Engineer: The target is a neutral zinc metallopeptidase from Alphaproteobacteria. The site spans several helices and loops, including the stretch near its N-terminus.

Target sequence: MSSRSSLSAGWTGAAPDADALFAMAEAALETMPDVFRPHIEGVVISIEEFADDEVLASLGIEHPYDLTGLYEGRPLTERSIGESGGMPDRVTLYRIPILVEWIEGGERLDWLVRHVLIHEIGHHFGFSDDDMHALEDMA

Starting minibinder, 64 residues: MEEYSREFLDQLLDLLVAFAQLRQQGPPITEDSEGWLETDGERIEISRKKALAIFRENWARFRR

The predicted pose of the binder on its target:
Amino acid sequence: MSSRSSLSAGWTGAAPDADALFAMAEAALETMPDVFRPHIEGVVISIEEFADDEVLASLGIEHPYDLTGLYEGRPLTERSIGESGGMPDRVTLYRIPILVEWIEGGERLDWLVRHVLIHEIGHHFGFSDDDMHALEDMA
Amino acid sequence: MEEYSREFLDQLLDLLVAFAQLRQQGPPITEDSEGWLETDGERIEISRKKALAIFRENWARFRR
């Protein structure tokens, strides 16, 4: 029987697992701003504990806690109309970095998951940070 | 103990999550807020600040 940690009663759950984050990511993708929707149809969601060292190195990121998500796919300018048979785009959420950011911050976890997704998708398609903040507020 | 087991770090994460959930519904949670863990039949009290520091410093070693 594992130990429970508590200052006060009112909760009983373990830390959210990959399935919980996956469900939040699915829900968040359903609420993405309309400008994103045609470009992310069929995107594959992955949940991993951390980015591996190869990914971190390719992005110039020194600390594994600094990467909360990653969108992989071709930029909008390289997609052709009617392209088929290619690999779907993939968005990966990194569970431990996300949970630590949530623990240190004051936002709901579902909000943070959506925030990470909007910023990874928006960065991939060339949106500015100001544009992405505006899109978050509209949704 | 200088090295922390995966099981202990899992318990720290659960405690930190409990603090995050309490923050959203109750009194303020600060760095000095305390919780406790039970391991090997002993109760260990630990601050939120220390729990987070231990977790962050040690969990990355269990990356696969």

How does the binder sit?

Analyst: Its first helix lies against the target's N-terminal loop and W102 and I103. Its second helix runs past target E104, V100 and I96 toward Y65 and F50. All the structures and binding effects we discuss are computed, not measured.

Engineer: What does L16->Y do in the binder's first helix?

Analyst: It scores far below the starting sequence. Leucine rests against target I103, whereas the tyrosine design has no reliable bound arrangement. The larger, polar ring may not fit a space suited to leucine.

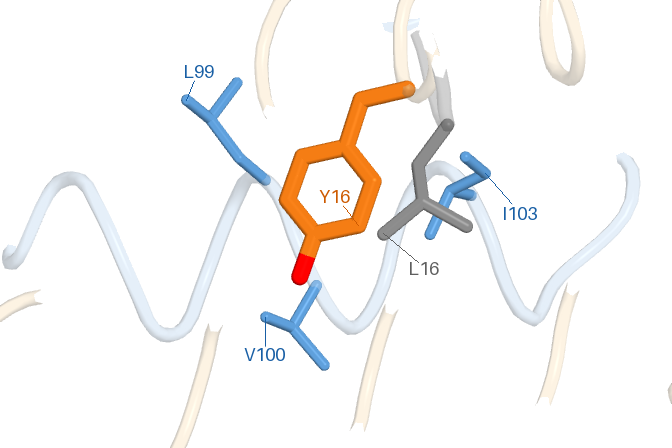
Binder L16->Y, with the old side chain gray, the new one orange, and target L99, V100 and I103 blue. Each close-up shows one of several predicted models, with close polar atoms joined by dashes; some don't hold up in repeat predictions, and the text doesn't count them.

Engineer: And L15->S, next door?

Analyst: That is predicted to be strongly deleterious. Binder L15 has no consistent target contact, yet with serine the binder cannot be placed confidently. Leucine may support the binder's own fold, since serine offers less hydrophobic surface and favors helices less.

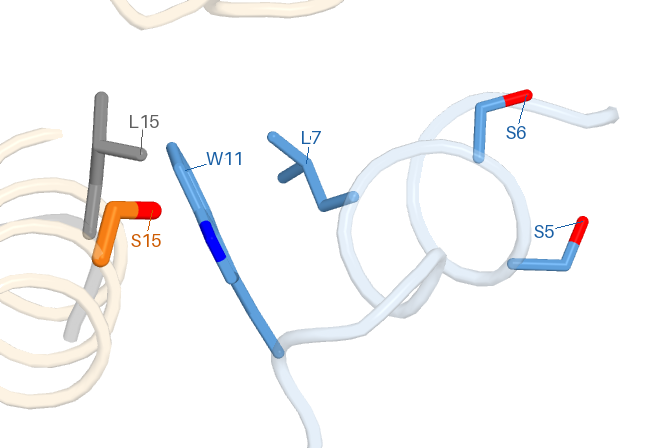
Binder L15->S with target S5, S6, L7 and W11.

Engineer: What about Q11->T in the first helix with L52->H in the second?

Analyst: The pair comes out behind in the prediction. Threonine gains a contact with target S3, and histidine keeps leucine's contact with target E104 while adding a hydrogen bond. Other binder residues pick up target S6, L7 and G106. These gains don't explain the decline, and neither mutation can be singled out.

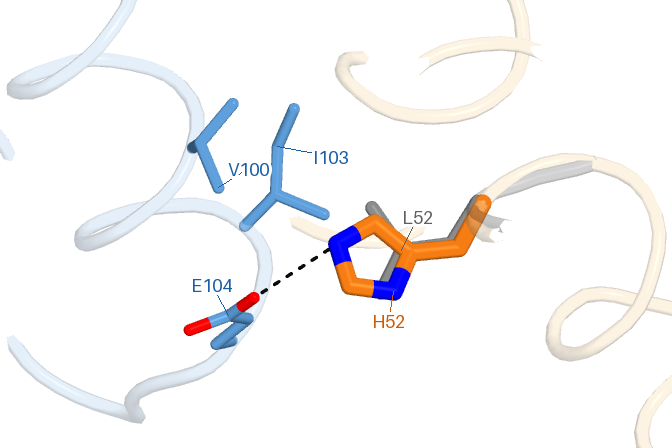
Binder L52->H beside target V100, I103 and E104.

Engineer: How does W59->Y fare in the second helix?

Analyst: It scores above the start and becomes the parent sequence, the one further mutations build on. Tyrosine lies against target F50 and I96, as tryptophan does. Binder A60 now reaches target F50 and binder L22 meets target L7, while binder R56 loses its backbone hydrogen bond to target Y65. The smaller aromatic ring may let the helix settle better on this hydrophobic patch.

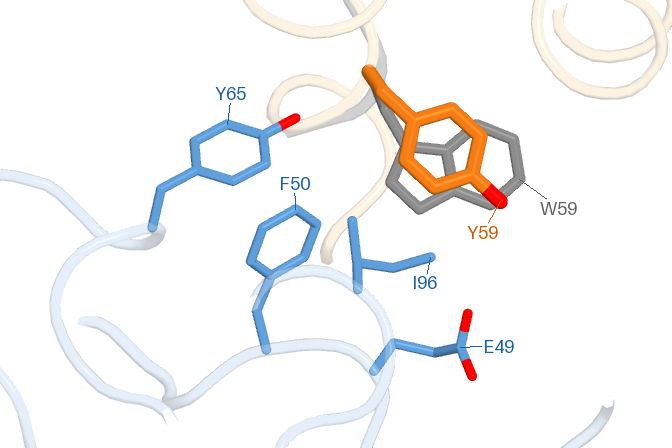
Binder W59->Y with target F50, Y65 and I96.

Engineer: With Y59 in place, what does R23->F do in the first helix?

Analyst: The design falls far behind in the prediction. Arginine hydrogen-bonds to the backbone of target W102, I103 and G105, where a helix ends and leaves carbonyl oxygens available. Phenylalanine cannot donate such bonds and simply leans on target G106, which likely accounts for the loss. Binder A60 also leaves target F50.

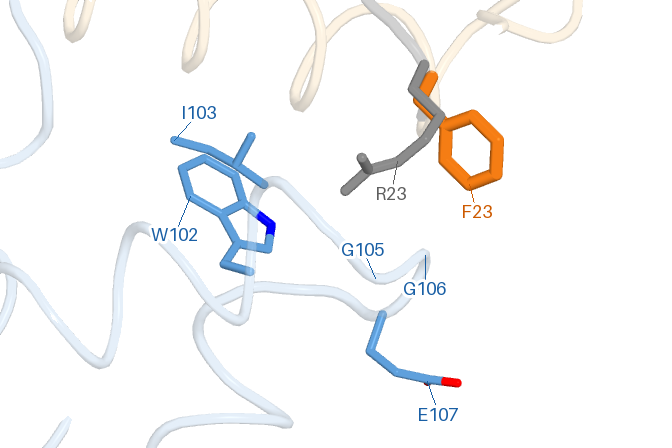
Binder R23->F near target W102, I103, G105 and G106.

Engineer: Suppose the first helix takes D14->N and Q24->W together.

Analyst: They are predicted to be neutral, so neither is kept. Asparagine preserves aspartate's contact with target A14 and its hydrogen bond to the A15 backbone. Tryptophan trades glutamine's bond to the target E107 backbone for packing against E107 and R108, and binder W36 meets target S6. The gains and loss may offset each other.

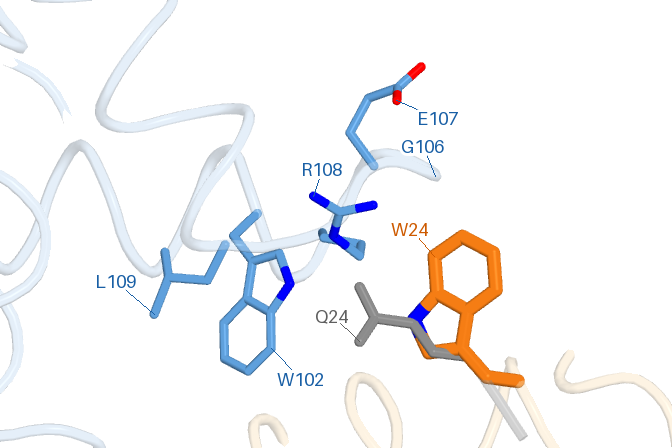
Binder Q24->W alongside target W102, E107 and R108.

Engineer: And D14->E alone?

Analyst: It scores about level with the parent sequence, and aspartate stays. The longer glutamate only grazes target S5, G13 and A15, giving up the A14 contact and the bond to the A15 backbone. That suggests those interactions contribute little.

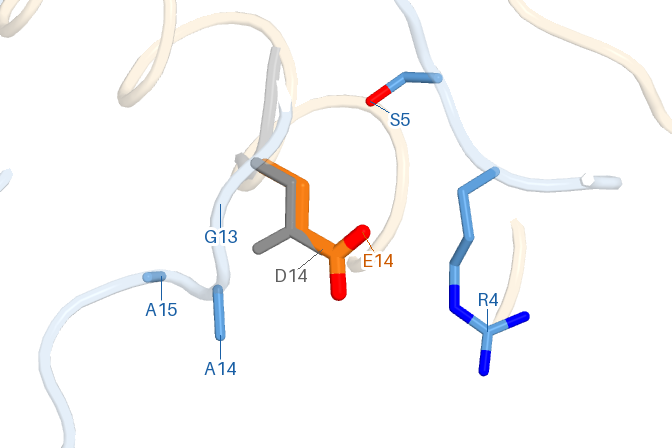
Binder D14->E with target S5, G13, A14 and A15.

Engineer: What happens with L13->P in the first helix and L37->Y in the first strand?

Analyst: This design scores far below the parent sequence. Beforehand, binder L13 sits against target A15 and binder L37 just brushes target S5; afterward, no dependable complex emerges. Proline lacks the backbone hydrogen a helix needs, making it a plausible cause, but its effect isn't separated from tyrosine's.

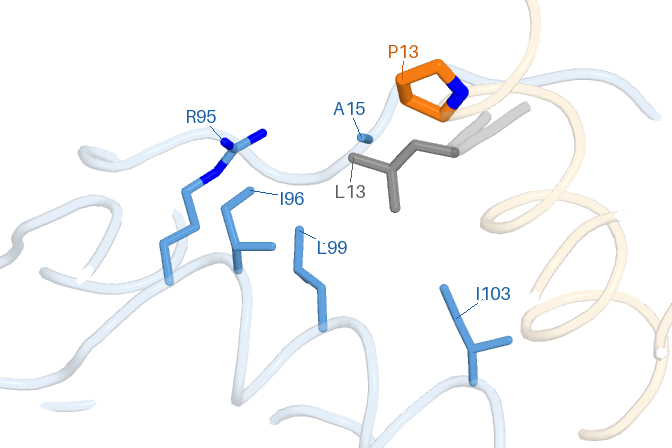
Binder L13->P with target A15, I96 and L99.

Engineer: How about D14->P with R63->I, one in each helix?

Analyst: The combination is predicted to be deleterious. Proline touches target W11 in place of A14 and A15. Isoleucine keeps target F50 and adds E49, but loses arginine's contact with target P64 and its salt bridge to D53. Binder R64 picks up target F50 and the A51 backbone. Helix strain, the missing charge pair or both could be responsible.

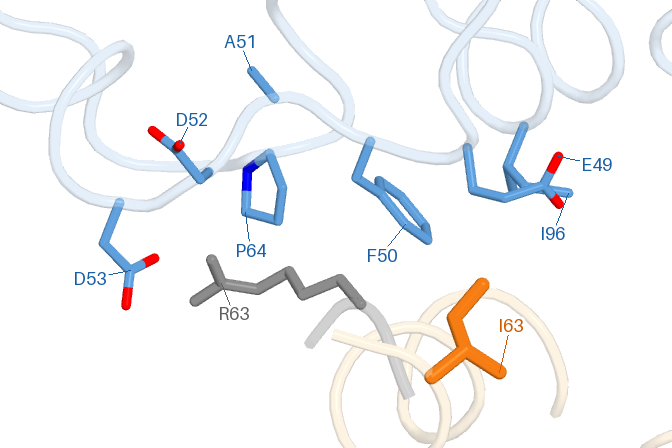
Binder R63->I among target E49, F50, D53 and P64.

Engineer: Back at binder position 59, what does Y59->I give?

Analyst: It comes out behind tyrosine in the prediction. Isoleucine holds target F50 but no longer reaches I96, and binder A60 loses F50, although binder R6 gains a salt bridge to target E49. Both aromatic residues span F50 and I96, so a short, branched side chain seems insufficient here.

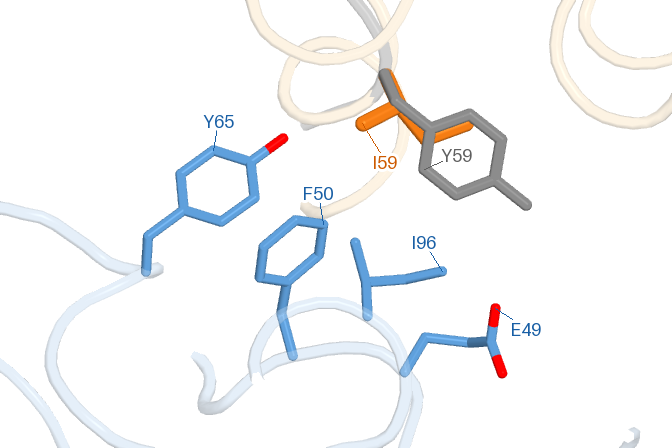
Binder Y59->I with target F50, Y65 and I96.

Engineer: What if L16->Y is paired with G41->E in a binder loop?

Analyst: The pair scores far below the parent sequence. Binder L16 normally meets target I103 and binder G41 has no lasting contact, but the mutant's placement is too uncertain to interpret. L16->Y does the same alone, so it could be sufficient here.

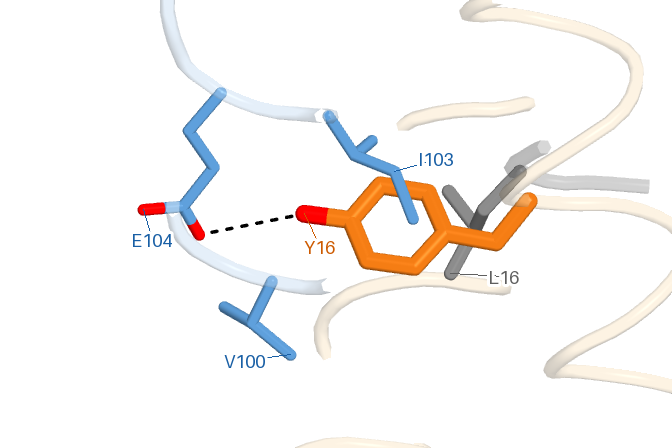
Binder L16->Y near target V100, I103 and E104.

Engineer: And R23->N in the first helix with R48->D in the second?

Analyst: They are predicted to be strongly deleterious. Both arginines bond to the backbone of target I103, with R23 also reaching W102 and G105. Neither replacement holds a target contact. Binder Q24 gains target W102, while binder A60 loses target F50. The shorter side chains probably cannot reach, and aspartate's charge is ill suited to carbonyl oxygens, though its share of the loss is unknown.

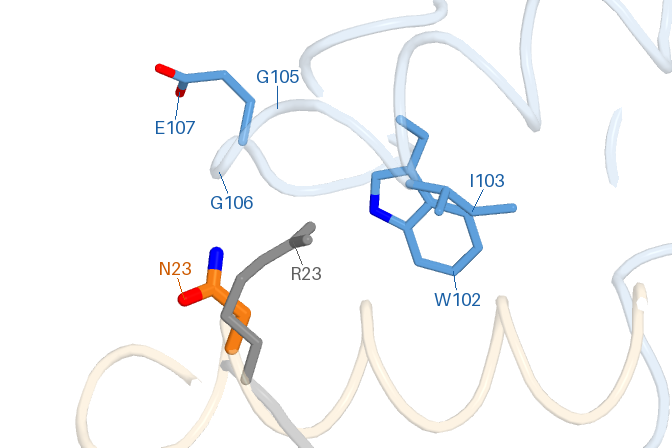
Binder R23->N beside target W102, I103 and G105.

Engineer: What does R56->Y do in the second helix?

Analyst: It comes out about even in the prediction and isn't adopted. Tyrosine retains the packing against target Y65 and V100. The salt bridge to target E104 disappears, a backbone hydrogen bond to Y65 appears, and binder A20 loses target I103. The salt bridge therefore looks replaceable.

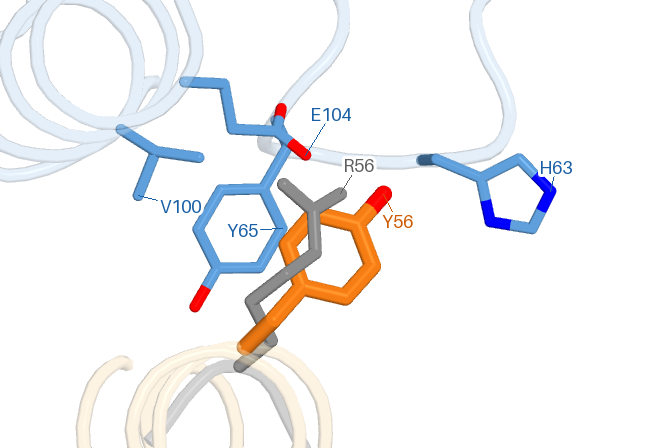
Binder R56->Y with target Y65, V100 and E104.

Engineer: How does the loop mutation D40->P fare?

Analyst: It scores below the parent sequence. Neither residue engages the target consistently, so contacts don't explain it. Proline may restrict the binder's loop unfavorably.

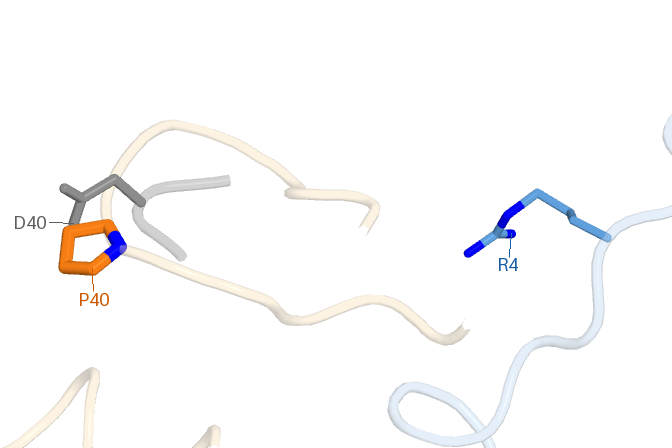
Binder D40->P with target R4.

Engineer: What about V17->A and Q24->N in the first helix?

Analyst: Together they are predicted to be beneficial, and both join Y59 in the parent sequence. Alanine keeps valine's contacts with target A15 and W102 but drops P16. Asparagine loses glutamine's bond to the target E107 backbone and finds no stable partner. Meanwhile, binder L13 gains target L99, and binder L15 gains target S8 and A9. Smaller side chains may let the helix seat differently, but neither mutation can take the credit alone.

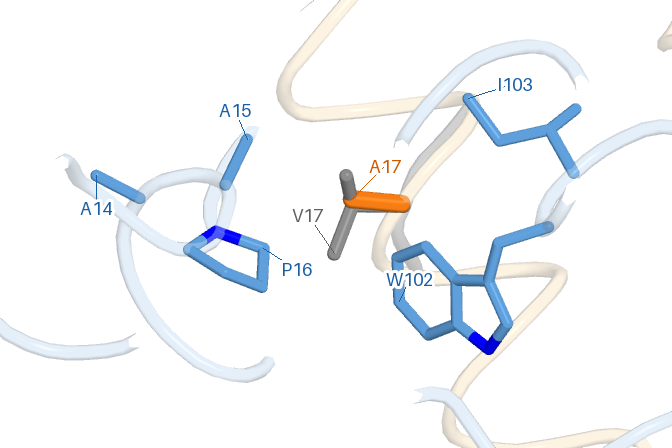
Binder V17->A near target A15, P16 and W102.

Engineer: From there, what do Q21->F in the first helix and E45->I in the second strand do?

Analyst: The design scores about the same and isn't carried forward. Phenylalanine keeps target W102 and exchanges glutamine's hydrogen bond to target T12 for contact with P16. Binder position 45 stays out of the interface. Binder L15 and L22 lose their contacts with target S8, A9 and T12, perhaps cancelling any benefit from the ring.

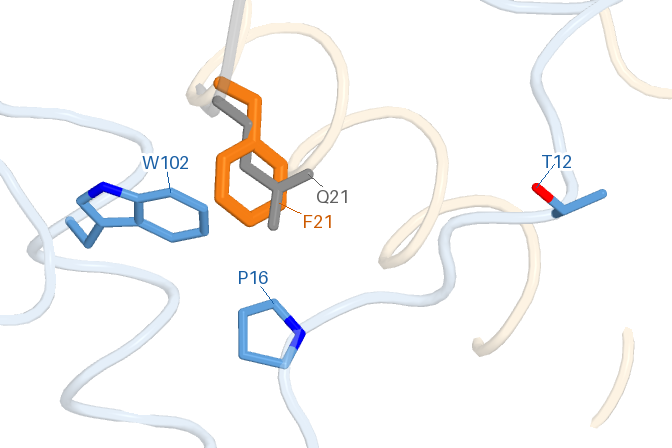
Binder Q21->F with target T12, P16 and W102.

Engineer: And R64->F at the binder's C-terminus?

Analyst: It is predicted to be neutral, so arginine remains. A glancing contact with target D53 gives way to packing against target D52. An acidic surface presumably offers a hydrophobic ring little.

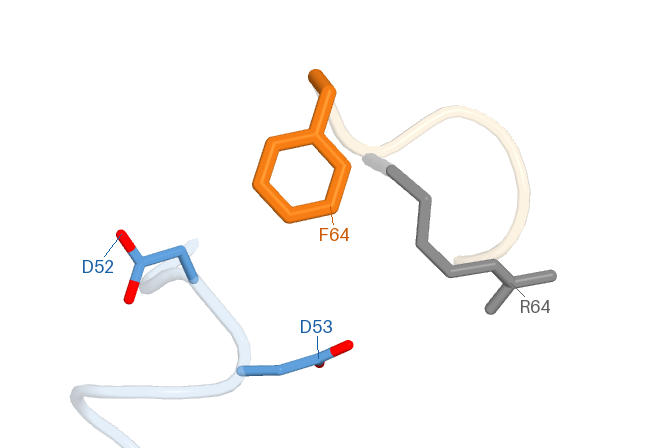
Binder R64->F near target D52 and D53, with the old binder overlaid on the new pose.

Engineer: What does A20->L do in the first helix?

Analyst: Leucine comes out behind in the prediction. Both residues touch target W102 and I103. Binder A18 gains target W11 and binder L52 gains target I103, but binder L15 and L22 let go of target S8, A9 and T12. The extra bulk may shift the helix, although those same losses accompany the neutral design containing Q21->F and so don't explain the result alone.

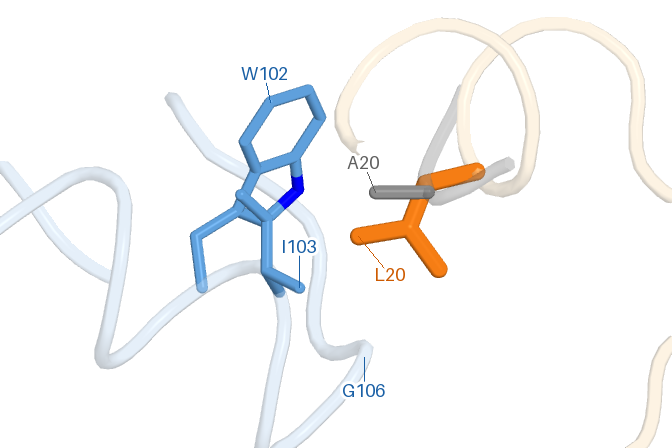
Binder A20->L beside target W102, I103 and G106.

Engineer: How about P27->E, in the loop after the first helix?

Analyst: It scores above the parent sequence and is kept. Neither proline nor glutamate makes a persistent target contact. However, binder N24 now hydrogen-bonds to target W102 and the E107 backbone, and binder A18 meets target L7. Binder F19 loses L7, and binder L15 loses target S8 and A9. The effect looks indirect: removing proline may free the end of the helix to adjust.

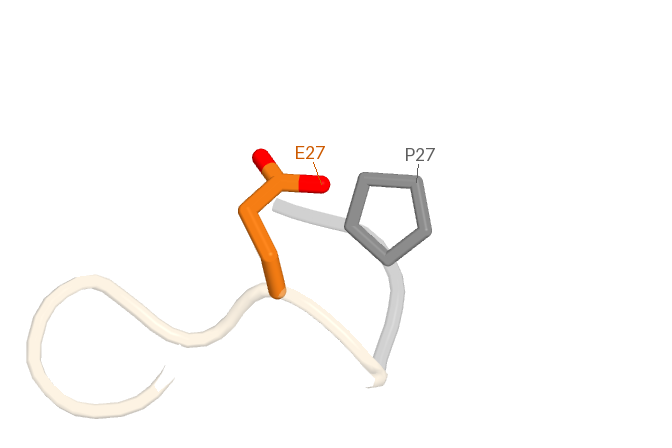
Binder P27->E, with no target residue close enough to be drawn.

Engineer: Which design is best overall?

Analyst: The one carrying V17->A, Q24->N, P27->E and W59->Y. It scores far above the start, and its interface is predicted with confidence.

Final sequence: MEEYSREFLDQLLDLLAAFAQLRNQGEPITEDSEGWLETDGERIEISRKKALAIFRENYARFRR

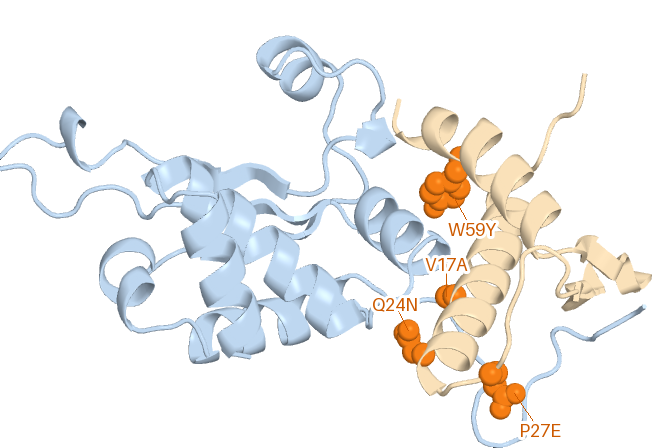
The final complex, with the target pale blue, the binder pale orange and the side chains that differ from the start as orange spheres.

Engineer: So what does this target want from a binder?

Analyst: The predictions favor long hydrogen-bond donors at the end of the target helix bearing W102 and I103. Binder R23 has the clearest support, with R48 bonding beside it. Around these, they favor compact hydrophobic packing: binder L13 on target A15 and L99, binder L16 on target I103, and alanines at binder 17 and 20 against target W102. The evidence for A17 comes only together with N24, which bonds to the target once binder position 27 is glutamate.

On the second helix, they favor an aromatic residue at 59 spanning target F50 and I96, with tyrosine ahead of tryptophan and isoleucine. Binder L52, F55 and R56 extend the modelled packing, and binder R63 pairs with target D53, though of these only R56 is mutated alone. Binder positions 14, 21, 56 and 64 tolerate some substitution without predicted gain.

The predictions disfavor replacing binder R23, tyrosine at 16, leucine at 20, serine at 15 and proline at 40. Both designs that put proline in the first helix also fall behind, each alongside a second mutation.